A protein surface that mixes arginines, exposed backbone and aromatic rings poses an awkward chemical problem. A partner has to cover the greasy parts while compensating every polar group that it takes away from water. The site considered here is such a surface, on an integrase from an unclassified Variovorax, and the sequence used may represent just one domain of that protein.

Target sequence: MDTLQARGNAPQAHDSVAVWFEPLLSERLSQAGFGTLKQLVRRINDAGMTWWYPVRGIGVRRAERVVQWLHEQQESTGMEVNLQSPRAQGRRHAP

The starting design, a 77-residue minibinder: MSPREYYRNLRILESAAERYYRRIVRLLREEGDPDAAIDAADEFNDLIVELAGDSDELFERMMRKDLRLFFIIMAAQ

Structure prediction before any mutation:
Amino acid sequence: MDTLQARGNAPQAHDSVAVWFEPLLSERLSQAGFGTLKQLVRRINDAGMTWWYPVRGIGVRRAERVVQWLHEQQESTGMEVNLQSPRAQGRRHAP
Amino acid sequence: MSPREYYRNLRILESAAERYYRRIVRLLREEGDPDAAIDAADEFNDLIVELAGDSDELFERMMRKDLRLFFIIMAAQ
């Protein structure tokens, strides 16, 4: 495997959540109206720390992992996502 | 879900909410462990999903309590 194949799997804003998230999670996100990465980032940025509330089976930990993963994909998707986890907000030791 | 099952699960979840609240407060105040407190709130979320089944009313009712637990943890940090 070379880097060109790995880059062919880079997340894009228009990608369906079903491409990148486990089937049950992607189904629940889609049912809530967040069927693409762009829609999901928009929801997170608009709703803030409670963005996951209407989606069954997303707790605090899974919500943190989703937001962190989207943040890490910012260069490939071109979308900025706000970090809103309790841990990110509570990390005062490392400015 | 039958009415009998609904009220049984409601009582289980209300009792669990009280126990998770006390556990989370202890984890925050006595052990200084917000990671464990977050894990506890997620355990309650999982229990809500399990016991609410297809009842939107029970799910929404209990998720208000889980959201309160989350905000308690945030306020402590």

All structures and binding outcomes described here were computed, not measured.

In the starting model, the binder's second helix laid Asp35, Ile38, Asp39 and Asp42 against the target's Gly59 to Arg61, where a loop runs into a helix. Its third helix brought Asp56 and Phe59 to target Arg56, Met63 and Leu67 to the patch formed by target Trp52 and Tyr53, and Phe70 and Met74 to target Met49. Each round modified the best design so far, called the reference, and was compared with it.

Round 1 put threonine in place of Val49 and asparagine in place of Ser55. The predicted affinity exceeded that of the starting design. Val49, on the binder's second helix, had only grazed target Arg28 and Gly57, whereas threonine hydrogen-bonded to the backbone of Gly57. Threonine has nearly the shape of valine but carries a hydroxyl, which suits an exposed peptide group. In the binder's loop, Asn55 brushed target Arg56 as lightly as serine had. The new hydrogen bond was a plausible cause of the gain, although the substitutions were not separated. Both entered the reference.

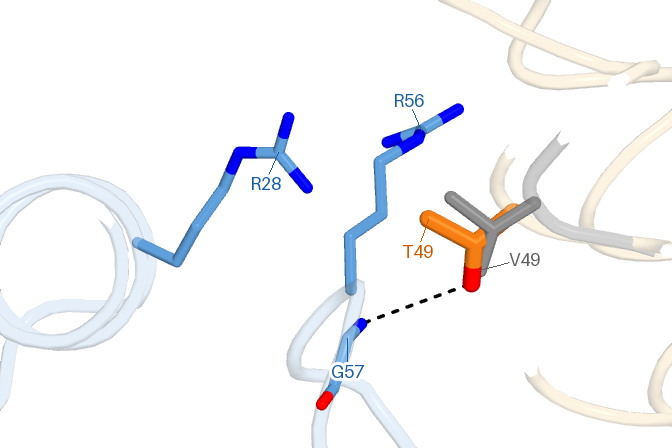
Threonine in place of Val49, with the old side chain in gray, the new one in orange, and target Arg28, Arg56 and Gly57 in blue. In every panel, a dashed line is a polar contact in that particular model; the discussion ignores those that don't recur across predictions.

Round 2 tried aspartate in place of Ile38 and tyrosine in place of Asp39, which together greatly worsened predicted binding. On the second helix, Ile38 had rested against target Val60 and Arg61, and Asp39 had formed a salt bridge with that arginine. The variant could not be placed reliably on the target, so it offered no new contacts to inspect. Losing a hydrophobic contact, losing the original charge pair, or both could have been responsible.

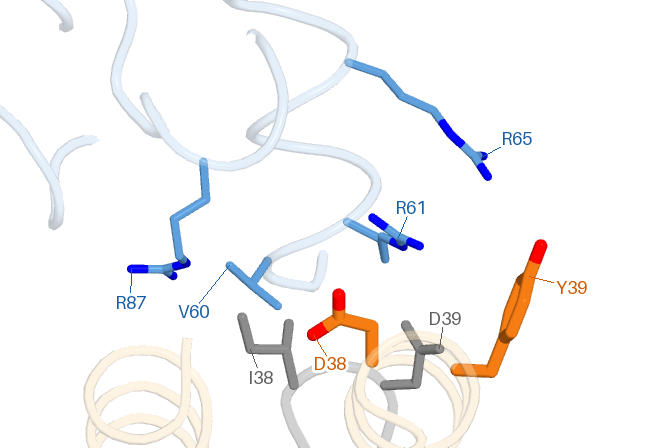
Aspartate in place of Ile38 and tyrosine in place of Asp39, with target Val60, Arg61, Arg65 and Arg87.

In round 3, with glutamate in place of Phe59, computed binding to the target was sharply reduced. The third-helix phenylalanine had lain against target Arg56, and no trustworthy complex emerged without it. An acid beside an arginine sounds attractive, but arginine also has a flat face and a hydrocarbon stem that pair well with a ring. Glutamate probably could not replace that packing, and binder Asp56 already supplied a countercharge.

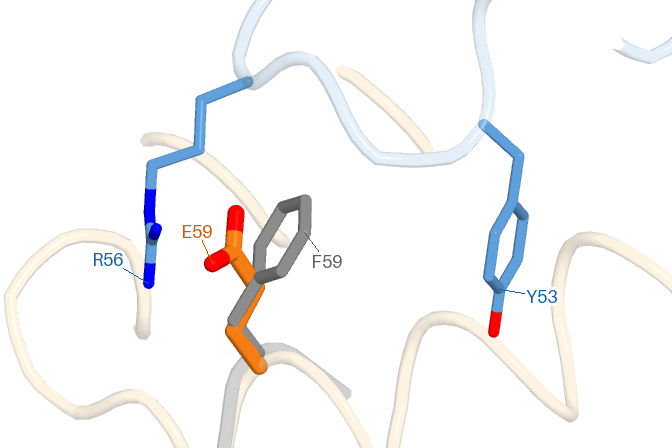
Glutamate in place of Phe59, laid onto the earlier design's pose beside target Tyr53 and Arg56.

With glutamine in place of Met74 in round 4, the binder appeared roughly to match the reference in predicted affinity. Met74, near the end of the third helix, leaned on target Arg87 in the reference model, while glutamine made only glancing contact with target Met49. The position seemed to tolerate a polar side chain of similar length, but nothing was gained and methionine stayed.

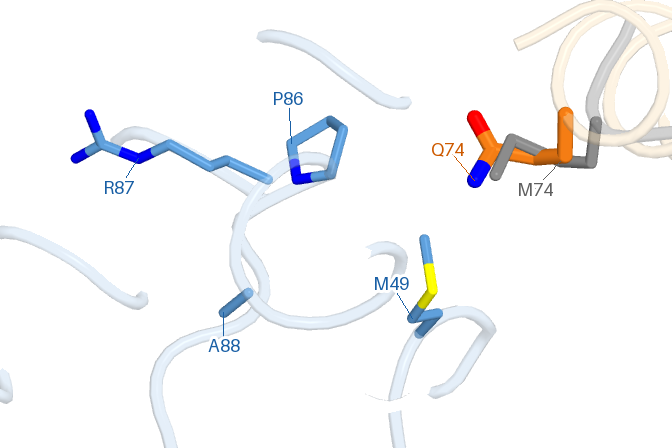
Glutamine in place of Met74, with target Met49, Pro86, Arg87 and Ala88.

Round 5 combined valine in place of Thr49 with glutamine in place of Met63. The modelled affinity trailed that of the reference by a wide margin. Thr49 had bonded to the backbone of target Gly57, and Met63 had pressed against target Tyr53; the variant had no convincing bound arrangement. Since the starting design had docked with valine at position 49, suspicion fell more on a polar amide replacing methionine beside the aromatic ring, though that substitution was not tested alone.

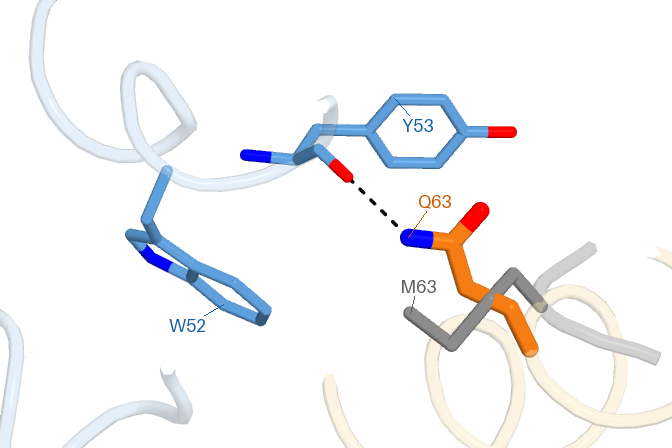
Glutamine in place of Met63, with target Trp52 and Tyr53.

Round 6 brought tyrosine in place of Asp35 and tryptophan in place of Gln77, a pair predicted to weaken binding severely. Asp35, on the second helix, had formed salt bridges with target Arg61 and Arg87, along with a hydrogen bond from its own backbone to Arg61. Gln77, the binder's last residue, had also touched Arg87. The variant's position on the target was uncertain. Lost charge pairing or the bulk of the new rings might explain the result.

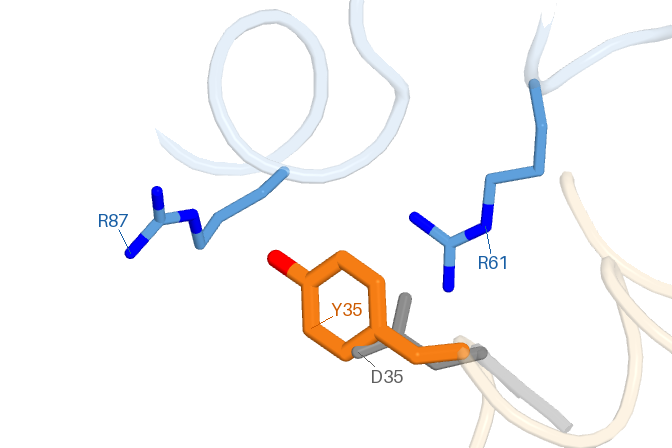
Tyrosine in place of Asp35, with target Arg61 and Arg87.

After round 7 put histidine in place of Asp66, predicted binding to the target was greatly improved. The aspartate, on the third helix, had made no lasting contact with the target. Histidine settled against target Trp52 and hydrogen-bonded to target Tyr53. Its ring is both flat and polar, which probably suited neighbors that offer aromatic surface as well as hydrogen-bonding groups.

Elsewhere, the backbone of binder Asn55 gained a hydrogen bond to target Arg56, while binder Asn45 lost its bond to the backbone of target Ile58 and binder Phe71 left target Thr50. A single substitution had thus shifted contacts well beyond its own position. His66 joined Thr49 and Asn55 in the reference.

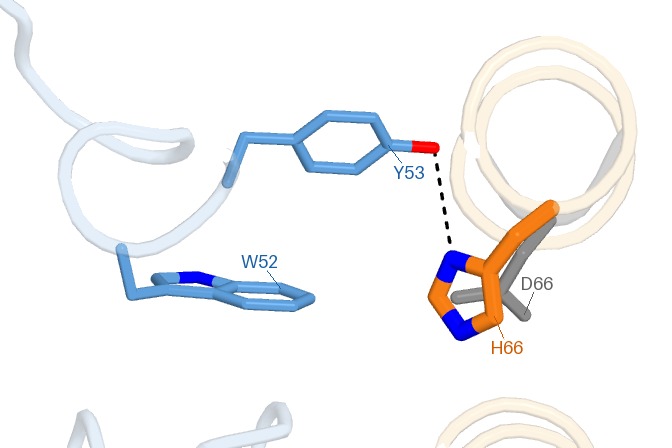
Histidine in place of Asp66, with target Trp52 and Tyr53.

With valine in place of Asp56 and glycine in place of His66, the round 8 binder was predicted to fall far short of the reference. Valine could not keep the salt bridge to target Arg56, and glycine had no side chain to offer target Trp52 and Tyr53. Glycine also tends to destabilize helices. No dependable complex was obtained, and the damage could have come from either position in the third helix.

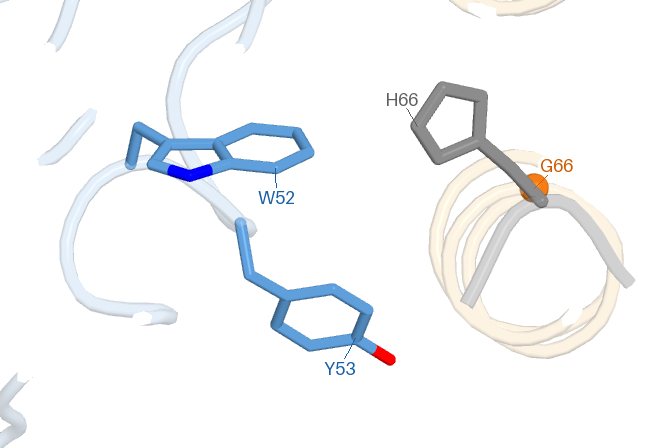
Glycine in place of His66, with target Trp52 and Tyr53.

Round 9 used alanine in place of both Ile38 and Gly53. The expected affinity lay far below that of the reference. Ile38 had covered target Val60 and Arg61, and the backbone of Gly53, in the binder's loop, had hydrogen-bonded to target Arg56. The variant found no well-defined placement. Alanine may have been too small at the first position or too restrictive at the second, since glycine can adopt backbone angles that other residues resist.

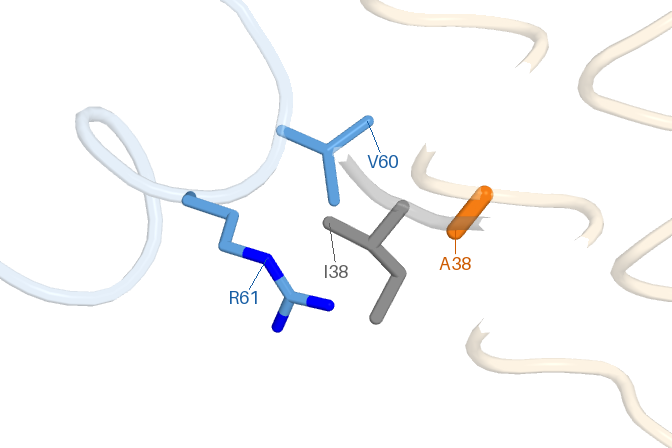
Alanine in place of Ile38, with target Val60 and Arg61.

Round 10 tried asparagine in place of Thr49 and phenylalanine in place of His66, which made computed binding much worse. Asn49 kept the hydrogen bond to the backbone of target Gly57 and the contact with target Arg56, but no longer packed against Gly57. Phe66 still met target Trp52 but lacked the hydrogen bond to target Tyr53. Binder Phe71 regained its contact with target Thr50. Much of the interface survived, so modest changes in fit and polarity seemed to carry a large cost.

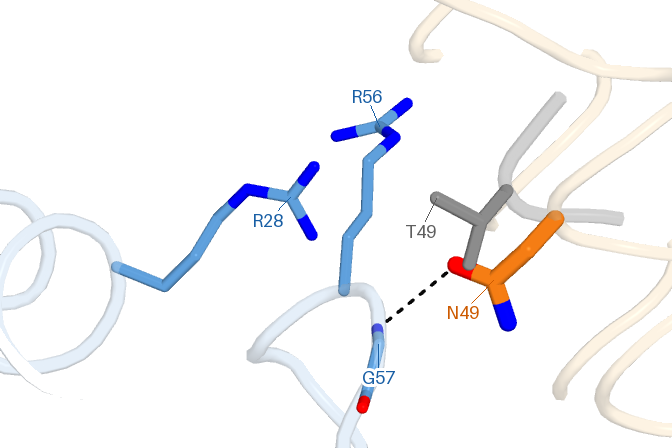
Asparagine in place of Thr49, with target Arg28, Arg56 and Gly57.

In round 11, with tryptophan in place of Phe59 and glutamine in place of Met74, modelled binding dropped steeply. Trp59 reached target Pro54 as well as Arg56, and Gln74 lay against target Met49 as methionine had. Binder Asn45 recovered its bond to the backbone of target Ile58, and binder Phe70 picked up target Trp52. However, the hydrogen bonds from binder His66 to target Tyr53 and from binder Asn55 to target Arg56 disappeared. Because Gln74 had been about neutral in an earlier reference, the larger ring was the likelier cause, perhaps by shifting how the helix sat.

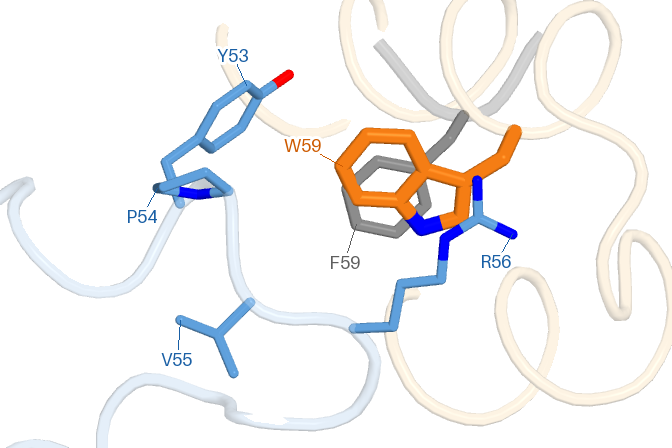
Tryptophan in place of Phe59, with target Tyr53, Pro54, Val55 and Arg56.

With lysine in place of Asp42 in round 12, the binder was predicted to underperform the reference badly. Asp42, on the second helix, had nestled against target Gly59 and Val60 and hydrogen-bonded to the backbone of target Val60 and Arg61. The first turn of a helix exposes amide NH groups, which a carboxylate is well suited to cap. Lysine is long, positive and unable to accept those bonds, which probably explained why no credible complex emerged.

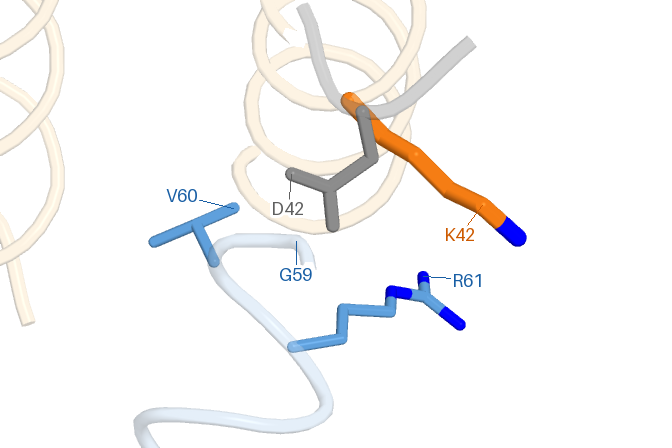
Lysine in place of Asp42, with target Gly59, Val60 and Arg61.

Round 13 paired glutamate in place of Asp56 with threonine in place of Arg64, both on the third helix. The predicted affinity fell far behind that of the reference. Glu56 retained the salt bridge to target Arg56, and neither residue at binder position 64 engaged the target consistently, so the contacts did not explain the loss. The extra flexibility of glutamate and the weaker helix preference of threonine were only possibilities.

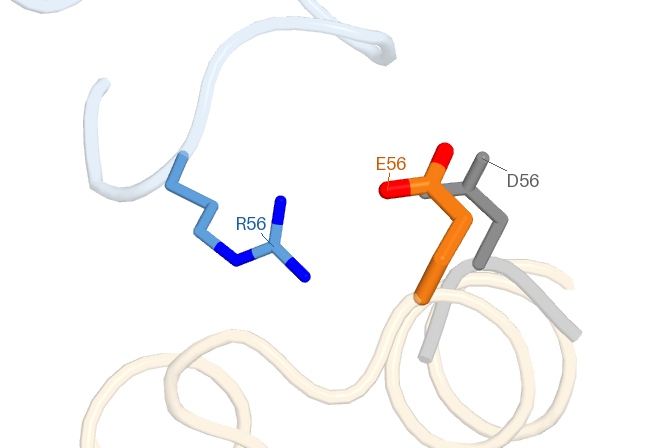
Glutamate in place of Asp56, with target Arg56.

Round 14 introduced valine in place of Leu67, which worsened predicted binding. Leucine had rested on target Tyr53 while its backbone hydrogen-bonded to the same residue, and valine kept only the packing. Binder Thr49 also lost its bond to target Gly57, although binder Phe71 gained contact with target Thr50. Valine is shorter and branches closer to the backbone, so it may have altered the seating of the third helix.

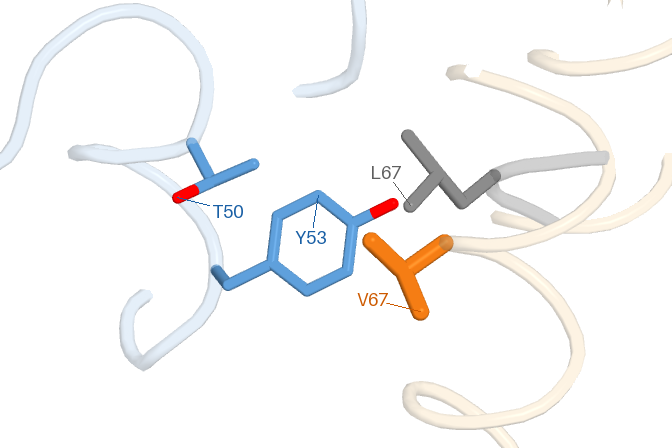
Valine in place of Leu67, with target Thr50 and Tyr53.

After round 15 put phenylalanine in place of His66, this time alone, computed binding was reduced. The new ring still lay against target Trp52 but could not hydrogen-bond to target Tyr53, suggesting that the polar nitrogens of histidine contributed something beyond ring packing. The loss was smaller than in round 10, which implied that Asn49 had added to the damage there.

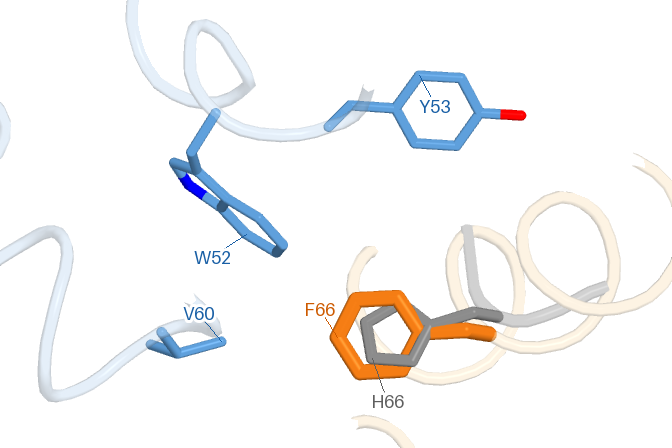
Phenylalanine in place of His66, with target Trp52, Tyr53 and Val60.

With glutamate in place of Asp42 in round 16, the binder appeared far weaker than the reference in the predictions. The charge was unchanged, yet the variant could not be docked with any certainty. The fit of aspartate against the backbone of target Val60 and Arg61 therefore seemed to depend on reach, with one extra methylene enough to misplace the carboxylate.

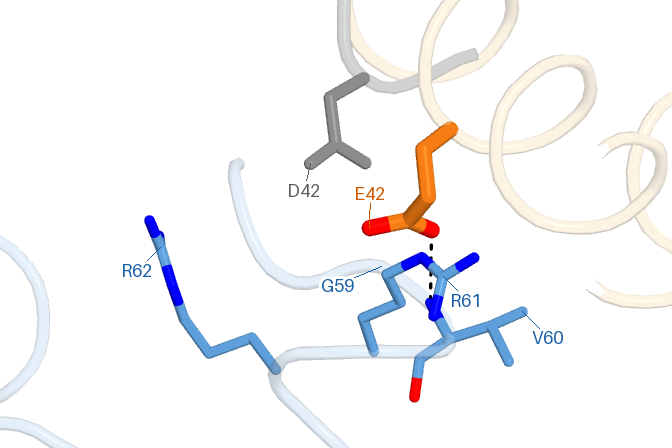
Glutamate in place of Asp42, with target Gly59, Val60, Arg61 and Arg62.

Round 17 combined glutamine in place of Asp42 with glutamate in place of Asp56. The computed affinity was much lower than that of the reference. Gln42 hydrogen-bonded to the backbone of target Ile58, Val60 and Arg61, binder Asn45 met target Gly59, and binder Asp46 gained a salt bridge with target Arg62. Meanwhile Glu56 only skimmed target Arg56, and binder Asn55 lost its backbone bond to that arginine. A neutral amide may have capped the helix less well, or the looser hold on Arg56 may have dominated. In either case, added contacts did not guarantee a better design.

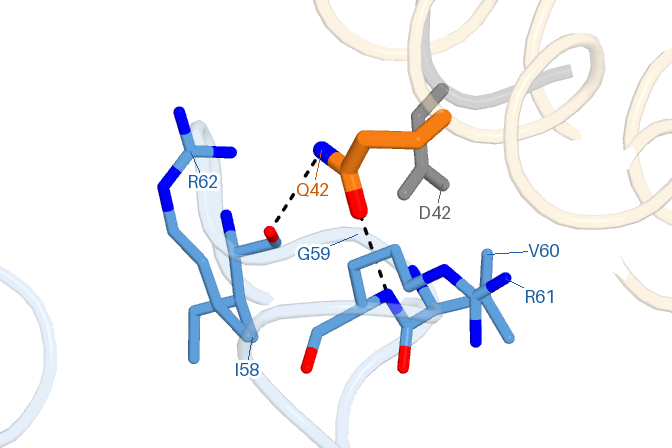
Glutamine in place of Asp42, with target Ile58, Gly59, Val60, Arg61 and Arg62.

Round 18 tried alanine in place of Met63 and tyrosine in place of Phe70, which were expected to impair binding heavily. On the third helix, Met63 had lain along target Tyr53, and Phe70 had fitted among target Met49, Thr50 and Val60. The model gave no reliable placement for the variant. Alanine may have left a gap, or the tyrosine hydroxyl may have crowded a largely nonpolar spot.

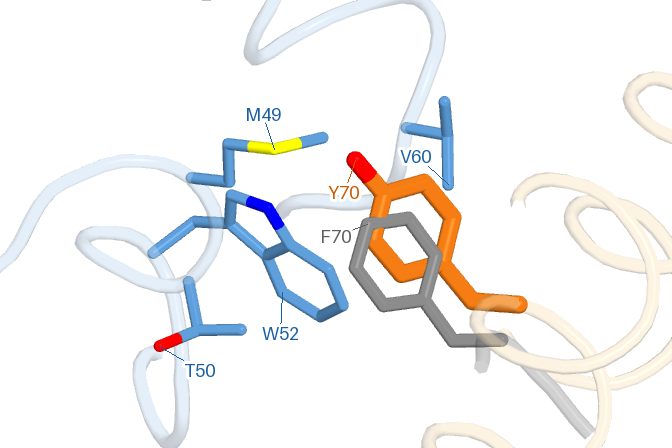
Tyrosine in place of Phe70, with target Met49, Thr50, Trp52 and Val60.

The best design overall was the one from round 7, carrying Thr49, Asn55 and His66. It was predicted to bind far better than the starting design, and its interface was modelled with confidence.

Final sequence: MSPREYYRNLRILESAAERYYRRIVRLLREEGDPDAAIDAADEFNDLITELAGDNDELFERMMRKHLRLFFIIMAAQ

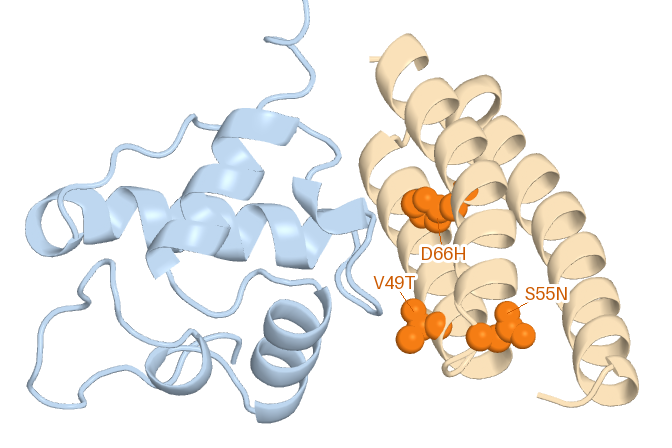
The whole final complex, with the target in pale blue, the binder in pale orange, and the side chains that differ from the start as orange spheres.

On the binder's second helix, the predictions favored short polar side chains matched to exposed target backbone. The clearest case was Asp42, at the start of the target helix bearing Val60 and Arg61. Thr49 played a similar part at target Gly57, though its benefit was seen only together with Asn55. Hydrophobic Ile38 and acidic Asp35 and Asp39 surrounded target Arg61, with the evidence for each coming from paired substitutions.

In the loop and third helix, the predictions favored enclosing target Arg56 with acidic Asp56, the ring of Phe59 and the backbone of Gly53 and Asn55. At the target's Trp52 and Tyr53 patch, they favored nonpolar Met63 and Leu67 alongside His66, a ring able both to pack and to hydrogen-bond. Binder Phe70 covered the neighboring hydrophobic surface, while position 74 seemed more forgiving. They disfavored lengthening Asp42 or reversing its charge, putting an acid at binder position 59, shortening Leu67 and removing the polarity of His66. Even substitutions usually called conservative were predicted to be costly where the fit was close.